Tuning a nanobody against ribosomal RNA small subunit methyltransferase G

A phenylalanine on a helix near the N-terminus of ribosomal RNA small subunit methyltransferase G meets both the framework and the CDR3 loop of our starting nanobody. Other phenylalanines lie nearby, giving the site an oily, aromatic character. All structures and outcomes here are computed predictions, with no experimental check.

Target: MYKRLVQEFFPKLDFENLEKYVNLIEFSNKNFNLTAFSGDILWKEGIFESIFTMNFIVGLVNNKENKKLKILDIGAGSGFPSIPFLITNPEIELTISESMQKRCQFLKDVSEKLDLKFNLICKPVQEINPQKFDIITARAVANLEKLEKITKKIHFPKTLLAFIKGPKVFNEVQNCKNCNYKIIKVNNNINKKIFIAFKQVS

Starting nanobody: EVQLVESGGGLVQAGGSLRLSCAASGSISDAVIMGWYRQAPGKQRVVVASIMSGGLTRYSNSVKGRFTISRDNAKNTVYLQMNSLKPEDTAVYYCWLVTRDFRPYWGQGTQVTVSS

Predicted complex (target, then binder):
């Protein structure tokens, strides 16, 4: 179902690269449980929702210039959400911070086998050299309080912090002192609700 | 529910230009991705261009540099500006969109014919 939707809505080359990526995930999953996603759920929750959600996040950046967006994705695991987005939007400048060695090796394999250009930093985000990103995002990494702490050194003016969350985000905001995140609902699907907790650094 | 109606097709000489419009019956501000297919006689539909809610655009290699997709939320309309047209661009052009509830909608198509 979702594989066909992706095939119908993206240029043939984009779909072929997404399919190669899915095949790499499914192959690696057989060898070492890289992700819980498989089959149609991988196309829905890994591919389609990643592209869709990253589009919402980009729309939160009030950027009217045709400039190359610098995006940091923290703890991407198998590459969600940023690899599907990069495949369909190759003009972005992507950096991935991933501290788990098996996941980092998988991401190296993705870069090589798809000839996909991104900066891969195999360390925790706290250990990277501070630099300005237009967008800092994470999916399924930590609660908002932790994310606030580990990204503190890269909070530059106009940087958008945008974290992908489920319904627990409303509790996380209450428990996060001095966080001041706004919350927007990404989808209307009653079975799975996706939210973005975001703020722009002043 | 969204209804999509394409217009602006027709007959044009090679090297010429056309602008396709796709009017939506509802707000396109809720669309997460919109775009255009084309289908040439006897062939399968292929994606031509797409524009995402964040403003990012994608083009098939055969039209890159010649076609421009855009959207006007105030007019509930998606456009395809087609320049430097070639006979190979002859097809029925369909617009489509997907809303935030992941529901796709398609138009009825408009014929573009490029004579040599």
């Amino acid at each position: 179902m979702y594989k066909r939707l992706v095939q119908e809505f993206f240029p043939k080359l984009d779909f072929e690269n997404l399919e190669k990526y899915v095949n790499l995930i499914e192959f690696s999953n057989k060898n070492f449980n890289l992700t819980a996603f498989s089959g149609d759920i991988l196309w829905k929750e890994g591919i389609f929702e990643s592209i869709f959600t990253m589009n919402f996040i980009v729309g939160l950046v009030n950027n009217k210039e045709n400039k190359k967006l610098k995006i940091l994705d923290i703890g991407a695991g198998s590459g969600f959400p940023s690899i599907p987005f990069l495949i369909t939007n190759p003009e972005i400048e992507l950096t991935i911070s991933e501290s788990m060695q098996k996941r980092c090796q998988f991401l190296k394999d993705v870069s090589e086998k798809l000839d996909l250009k991104f900066n891969l930093i195999c360390k925790p985000v706290q250990e990277i050299n501070p630099q300005k990103f237009d967008i800092i995002t994470a999916r399924a990494v930590a609660n908002l309080e932790k994310l606030e702490k580990i990204t503190k050194k890269i909070h530059f003016p106009k940087t958008l912090l945008a974290f992908i969350k489920g319904p627990k985000v409303f509790n996380e905001v209450q428990n996060c002192k001095n966080c001041n995140y706004k919350i927007i609902k990404v989808n209307n699907n009653i079975n799975k609700k996706i939210f973005i907790a975001f703020k722009q650094v002043s | 529910e969204v209804q999509l109606v394409e217009s602006g097709g027709g007959l044009v000489q090679a090297g010429g230009s056309l602008r396709l419009s796709c009017a939506a019956s509802g707000s396109i501000s809720d669309a997460v991705i919109m775009g255009w297919y084309r289908q040439a006689p006897g062939k399968q539909r292929v994606v031509v261009a797409s524009i995402m809610s964040g403003g990012l655009t994608r083009y098939s290699n055969s039209v890159k540099g010649r076609f421009t997709i855009s959207r006007d939320n105030a007019k509930n309309t998606v456009y395809l500006q087609m320049n430097s047209l070639k006979p190979e661009d002859t097809a029925v052009y369909y617009c489509w969109l997907v809303t935030r509830d992941f529901r796709p909608y398609w138009g009825q198509g408009t014929q573009v014919t490029v004579s040599s």

Numbering runs sequentially along each chain, without an antibody scheme, which makes that phenylalanine target F9. Each round makes one substitution in the parent, meaning the best nanobody so far.

Round 1. Changing R to P at position 58 is predicted to hurt binding. This CDR2 arginine forms a salt bridge with target D14, hydrogen bonds to the T88 backbone and rests against P90. The proline variant cannot be placed reliably, perhaps because proline offers neither a charge nor a hydrogen bond donor. R58 stays.

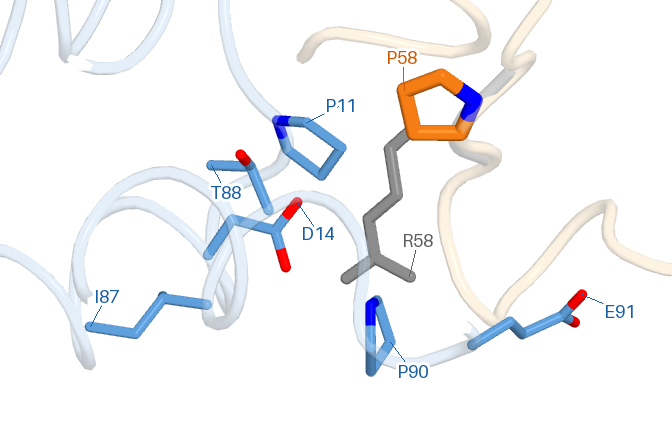
R to P at position 58, with the old side chain in gray, the new one in orange and target residues, including D14, T88 and P90, in blue. The close-ups each come from a single predicted structure, whose polar contacts are dashed; a bond that most other predictions lack is treated as absent in the text.

Round 2. The variant with L to P at position 56 is one to drop, with weaker predicted binding. The CDR2 leucine nestles against target V58, F85 and N89, while proline yields no dependable arrangement. Its short ring probably covers that patch poorly and may also strain the loop.

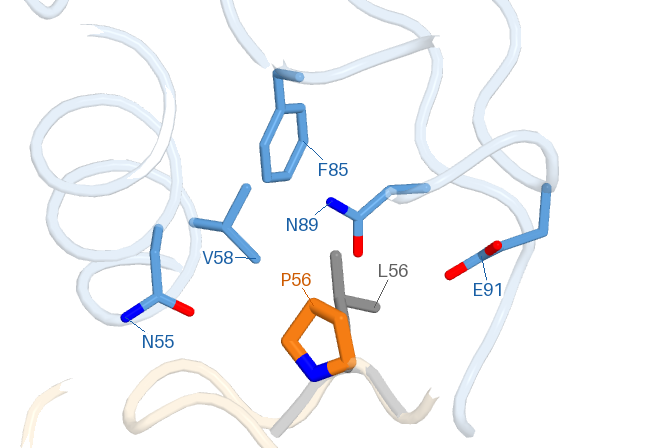
L to P at position 56, beside target V58, F85 and N89.

Round 3. Set against the parent, L to K at position 56 gives inferior modelled binding. Again the variant's placement is uncertain. Lysine has the length that proline lacks, but brings a charge toward target V58 and F85. Together, these rounds suggest that the position needs both reach and hydrophobicity, and leucine remains.

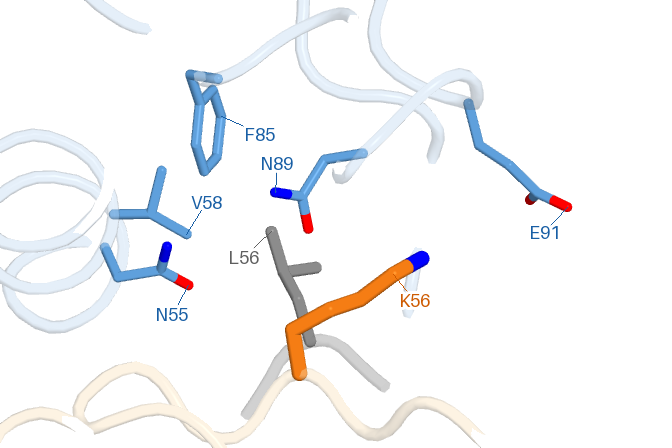
L to K at position 56, beside target V58, F85 and N89.

Round 4. In this binder, V to T at position 98 leaves predicted binding about the same. Both versions of this CDR3 residue touch target F9. Threonine has nearly the shape of valine, which seems to be enough despite its hydroxyl group. With nothing gained, the parent stands.

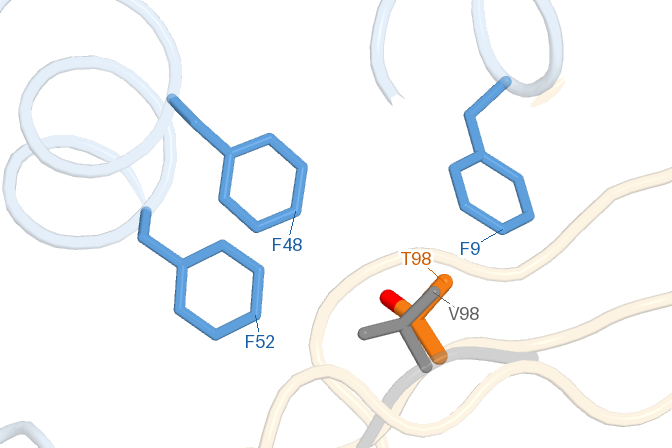
V to T at position 98, with target F9, F48 and F52.

Round 5. With R to T at position 58 installed, the nanobody is expected to be an inferior binder. No trustworthy contacts emerge for threonine, which is uncharged and far shorter than arginine. Like proline, it cannot form the salt bridge to target D14, a plausible common cause of both setbacks. Arginine is retained.

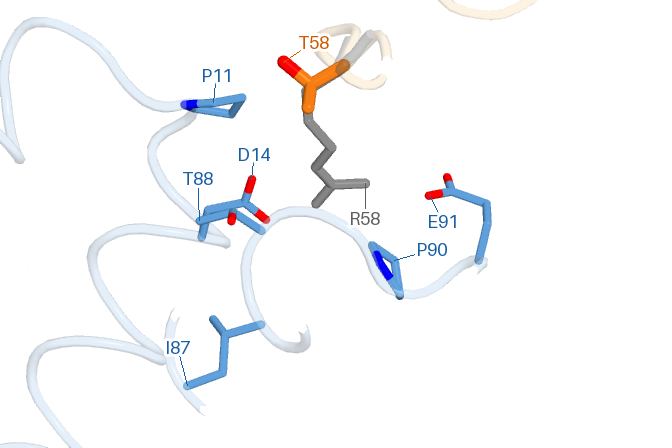
R to T at position 58, near target D14, T88 and P90.

Round 6. Changing Y to S at position 59 is roughly neutral for predicted binding and is not adopted. Although this CDR2 position adjoins the binder's R58, neither side chain makes a consistent contact with the target, so removing the ring apparently costs little.

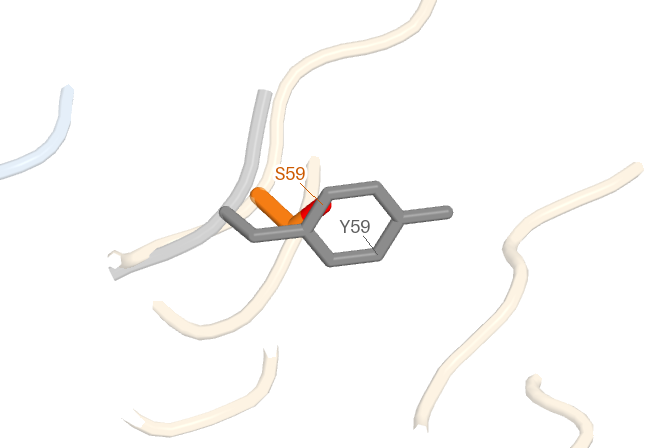
Y to S at position 59, with no target residue close enough to draw.

Round 7. The variant with P to S at position 104 is dropped, as it is computed to bind worse. The CDR3 proline lies against target F9, and the serine variant has no clear bound position. Proline rings sit well on aromatic faces and also stiffen loops, so serine may give up either benefit.

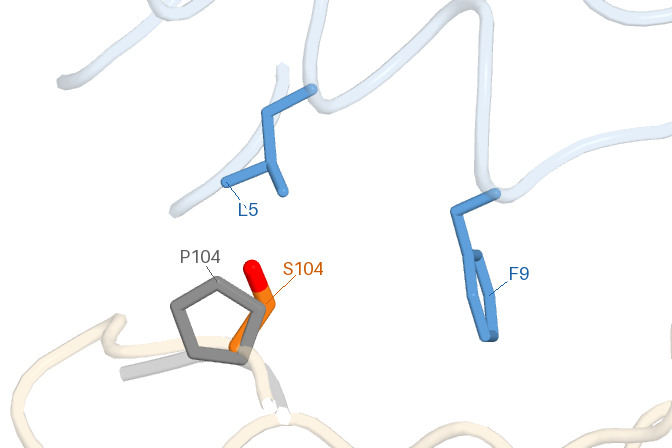
P to S at position 104, next to target L5 and F9.

Round 8. Compared with the parent, I to N at position 33 gives practically indistinguishable predicted binding. This CDR1 residue trades a contact with target F10 for one with F52, and the backbone of binder G54 gains a hydrogen bond to target N55. The gains and the loss may cancel, and the parent is unchanged.

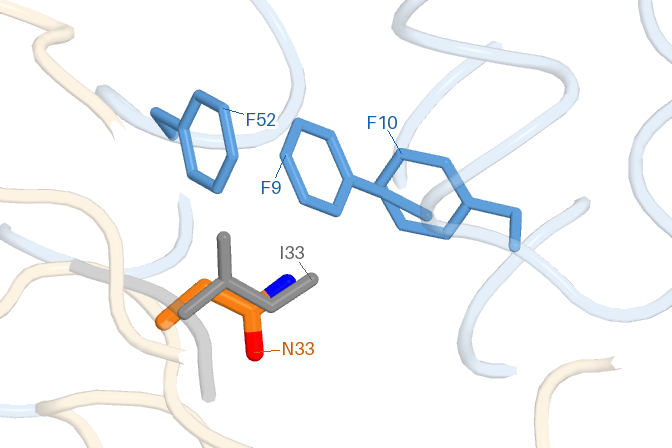
I to N at position 33, among target F9, F10 and F52.

Round 9. In this binder, R to W at position 100 does not appreciably alter modelled binding. The CDR3 arginine leans on target F56 and hydrogen bonds to the backbone of K185 and V186. Tryptophan spreads over F52, F56, V186 and N187, keeping only the V186 hydrogen bond. Broader packing seems merely to offset the lost bond, so arginine stays.

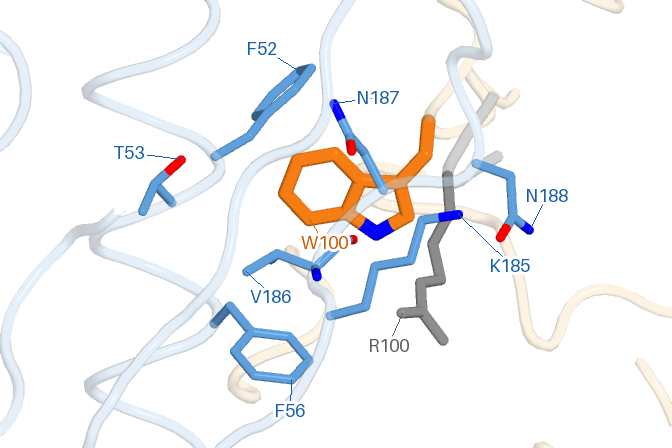
R to W at position 100, with target F52, F56, K185, V186 and N187.

Round 10. With P to E at position 104 in place, the nanobody is predicted to be a far poorer binder, and the substitution is discarded. Proline's contact with target F9 again gives way to an uncertain placement. Glutamate removes the ring as serine does, and its negative charge near target E8 might account for the larger penalty.

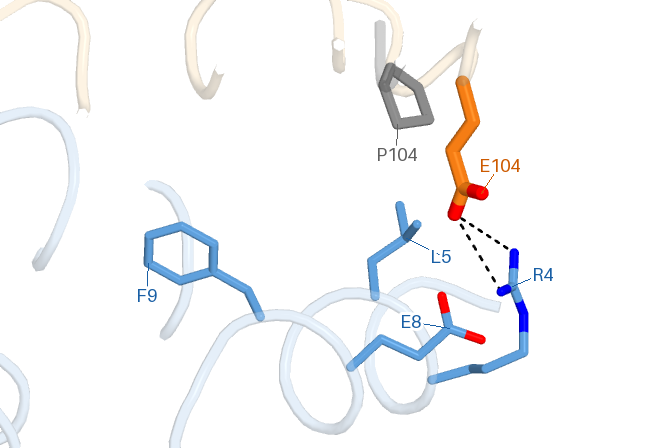
P to E at position 104, near target R4, L5, E8 and F9.

Round 11. Changing Y to E at position 59 makes little difference to computed binding. Neither residue steadily engages the target, which probably explains why a charge is tolerated here. The parent carries on.

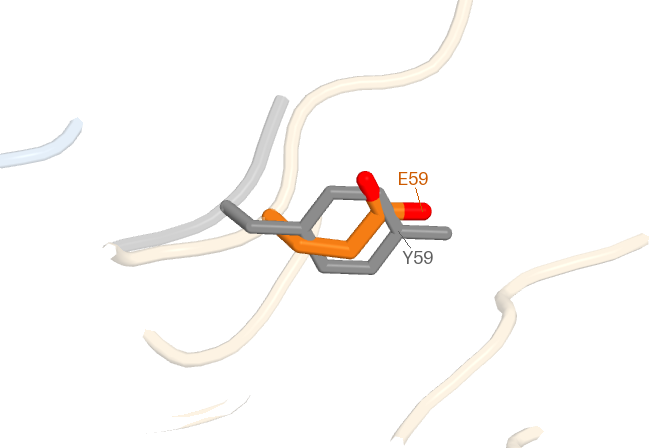
Y to E at position 59, with no target residue within drawing range.

Round 12. The variant with M to A at position 52 is a keeper, predicted to bind far better. The CDR2 methionine touches target N55 and N89, whereas alanine reaches only N55. Contacts appear elsewhere, however: binder I33 meets target N55, binder R100 meets target I184, and binder D101 meets target N187. A reasonable inference is that removing bulk lets the other loops settle closer. This variant becomes the parent.

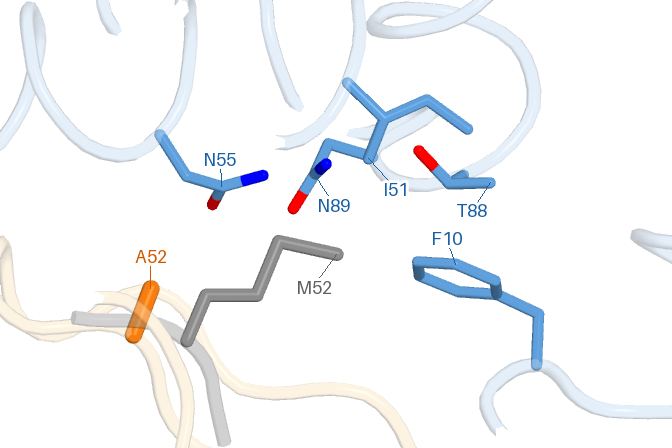
M to A at position 52, with target F10, N55 and N89.

Round 13. Set against the new parent, I to M at position 33 shows superior predicted binding. Isoleucine now contacts target F52 and N55, and methionine holds both while also reaching F10. Its longer, flexible chain appears to bridge phenylalanines that isoleucine, and asparagine in the earlier parent, touch only separately. M33 joins A52 in the parent.

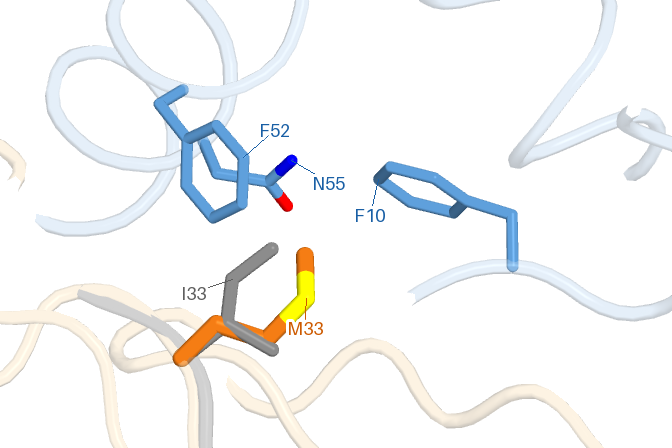
I to M at position 33, with target F10, F52 and N55.

Round 14. In this binder, F to N at position 102 sharply reduces predicted binding. In the current parent, this CDR3 ring lodges between the target's helical F48, E49, F52 and T53 and its loop residues V186 and N187. Asparagine retains only F48 and is probably too small and polar to fill the space. Phenylalanine is kept.

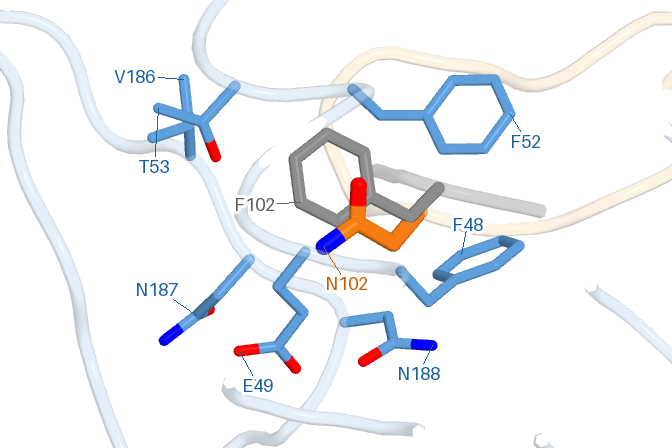
F to N at position 102, among target F48, E49, F52, T53, V186 and N187.

Round 15. With Y to G at position 59 installed, the nanobody is expected to be a roughly equivalent binder. Either residue only grazes target P11. Binder R100 loses its hydrogen bond to the target's K185 backbone without evident cost, and the substitution is not carried forward.

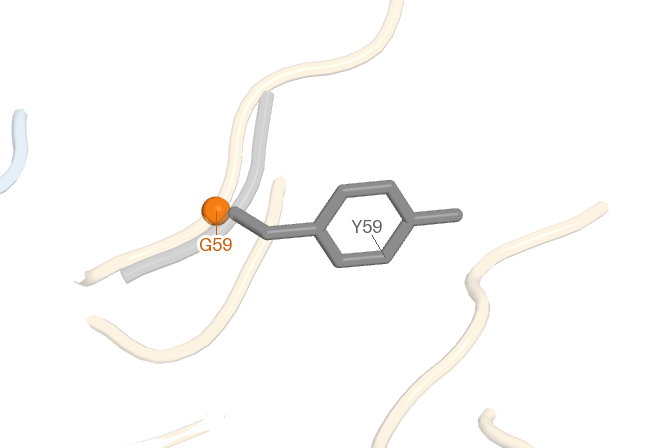
Y to G at position 59, with no target residue near enough to show.

Round 16. Changing F to G at position 102 badly hurts modelled binding and is rejected. Of the ring's broad contacts, only a faint brush with target F48 survives. CDR1 suffers too: binder V32 loses target N55 and F56, and binder M33 loses target F52. As with asparagine, missing bulk is the likely cause, and the ring may help seat the neighboring loop.

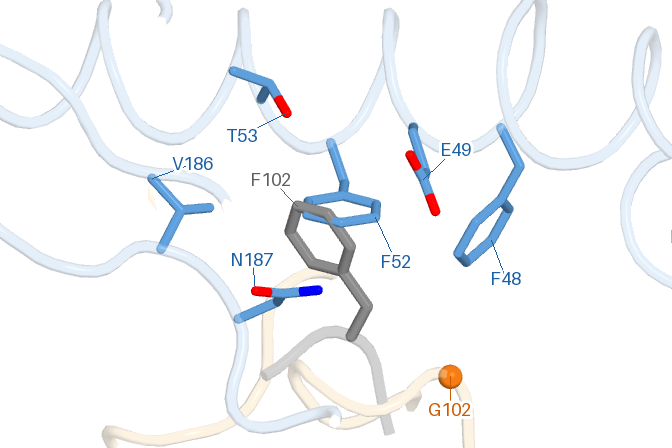
F to G at position 102, among target F48, F52, V186 and N187.

Round 17. The variant with S to I at position 53 is one to keep, with better predicted binding. The CDR2 serine skims target N55 and G59, and isoleucine adds an equally light touch on F56, while binder R100 loses its hydrogen bond to the target's K185 backbone. Extra hydrophobic surface near F56 may help, but such faint contacts do not really explain the gain.

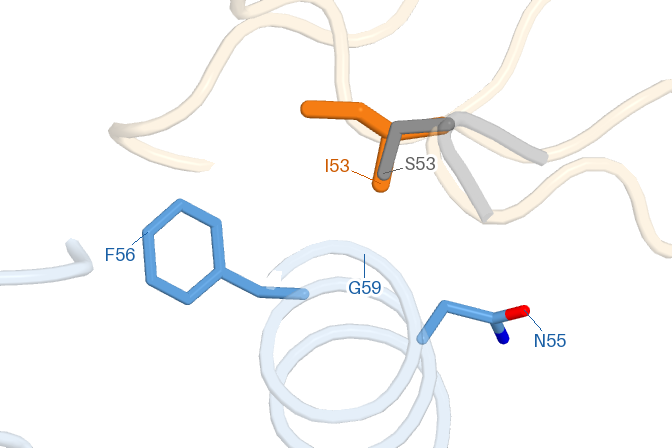
S to I at position 53, near target N55, F56 and G59.

The best design overall combines M to A at position 52, I to M at position 33 and S to I at position 53. It is predicted to bind far better than the starting nanobody, and its interface is modelled with confidence.

Final nanobody: EVQLVESGGGLVQAGGSLRLSCAASGSISDAVMMGWYRQAPGKQRVVVASIAIGGLTRYSNSVKGRFTISRDNAKNTVYLQMNSLKPEDTAVYYCWLVTRDFRPYWGQGTQVTVSS

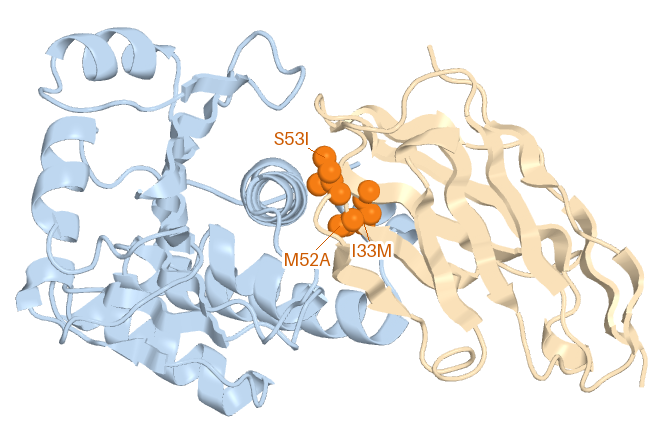
The whole final complex, with the target in pale blue, the binder in pale orange and the substituted side chains M33, A52 and I53 as orange spheres.

So what does this target want? The predictions favor close hydrophobic packing over its phenylalanines. Binder position 102 calls for a large ring against target F48 and F52, and position 104 prefers proline against target F9. Binder V47, W96, V98 and W106 also meet F9, though only position 98 is probed, and it accepts threonine. In CDR2, the favored residues are leucine at 56, against target V58 and F85, and arginine at 58, paired with target D14.

The predicted gains come from a small side chain at binder position 52, a long, flexible nonpolar one at 33 and, for less clear reasons, isoleucine at 53. Position 59 tolerates every replacement tried, and 100 takes tryptophan about as well as arginine. The models argue against methionine's bulk at 52, proline or lysine at 56, losing the arginine at 58 and serine at 104. The largest predicted losses come from shrinking the side chain at 102 or putting glutamate at 104.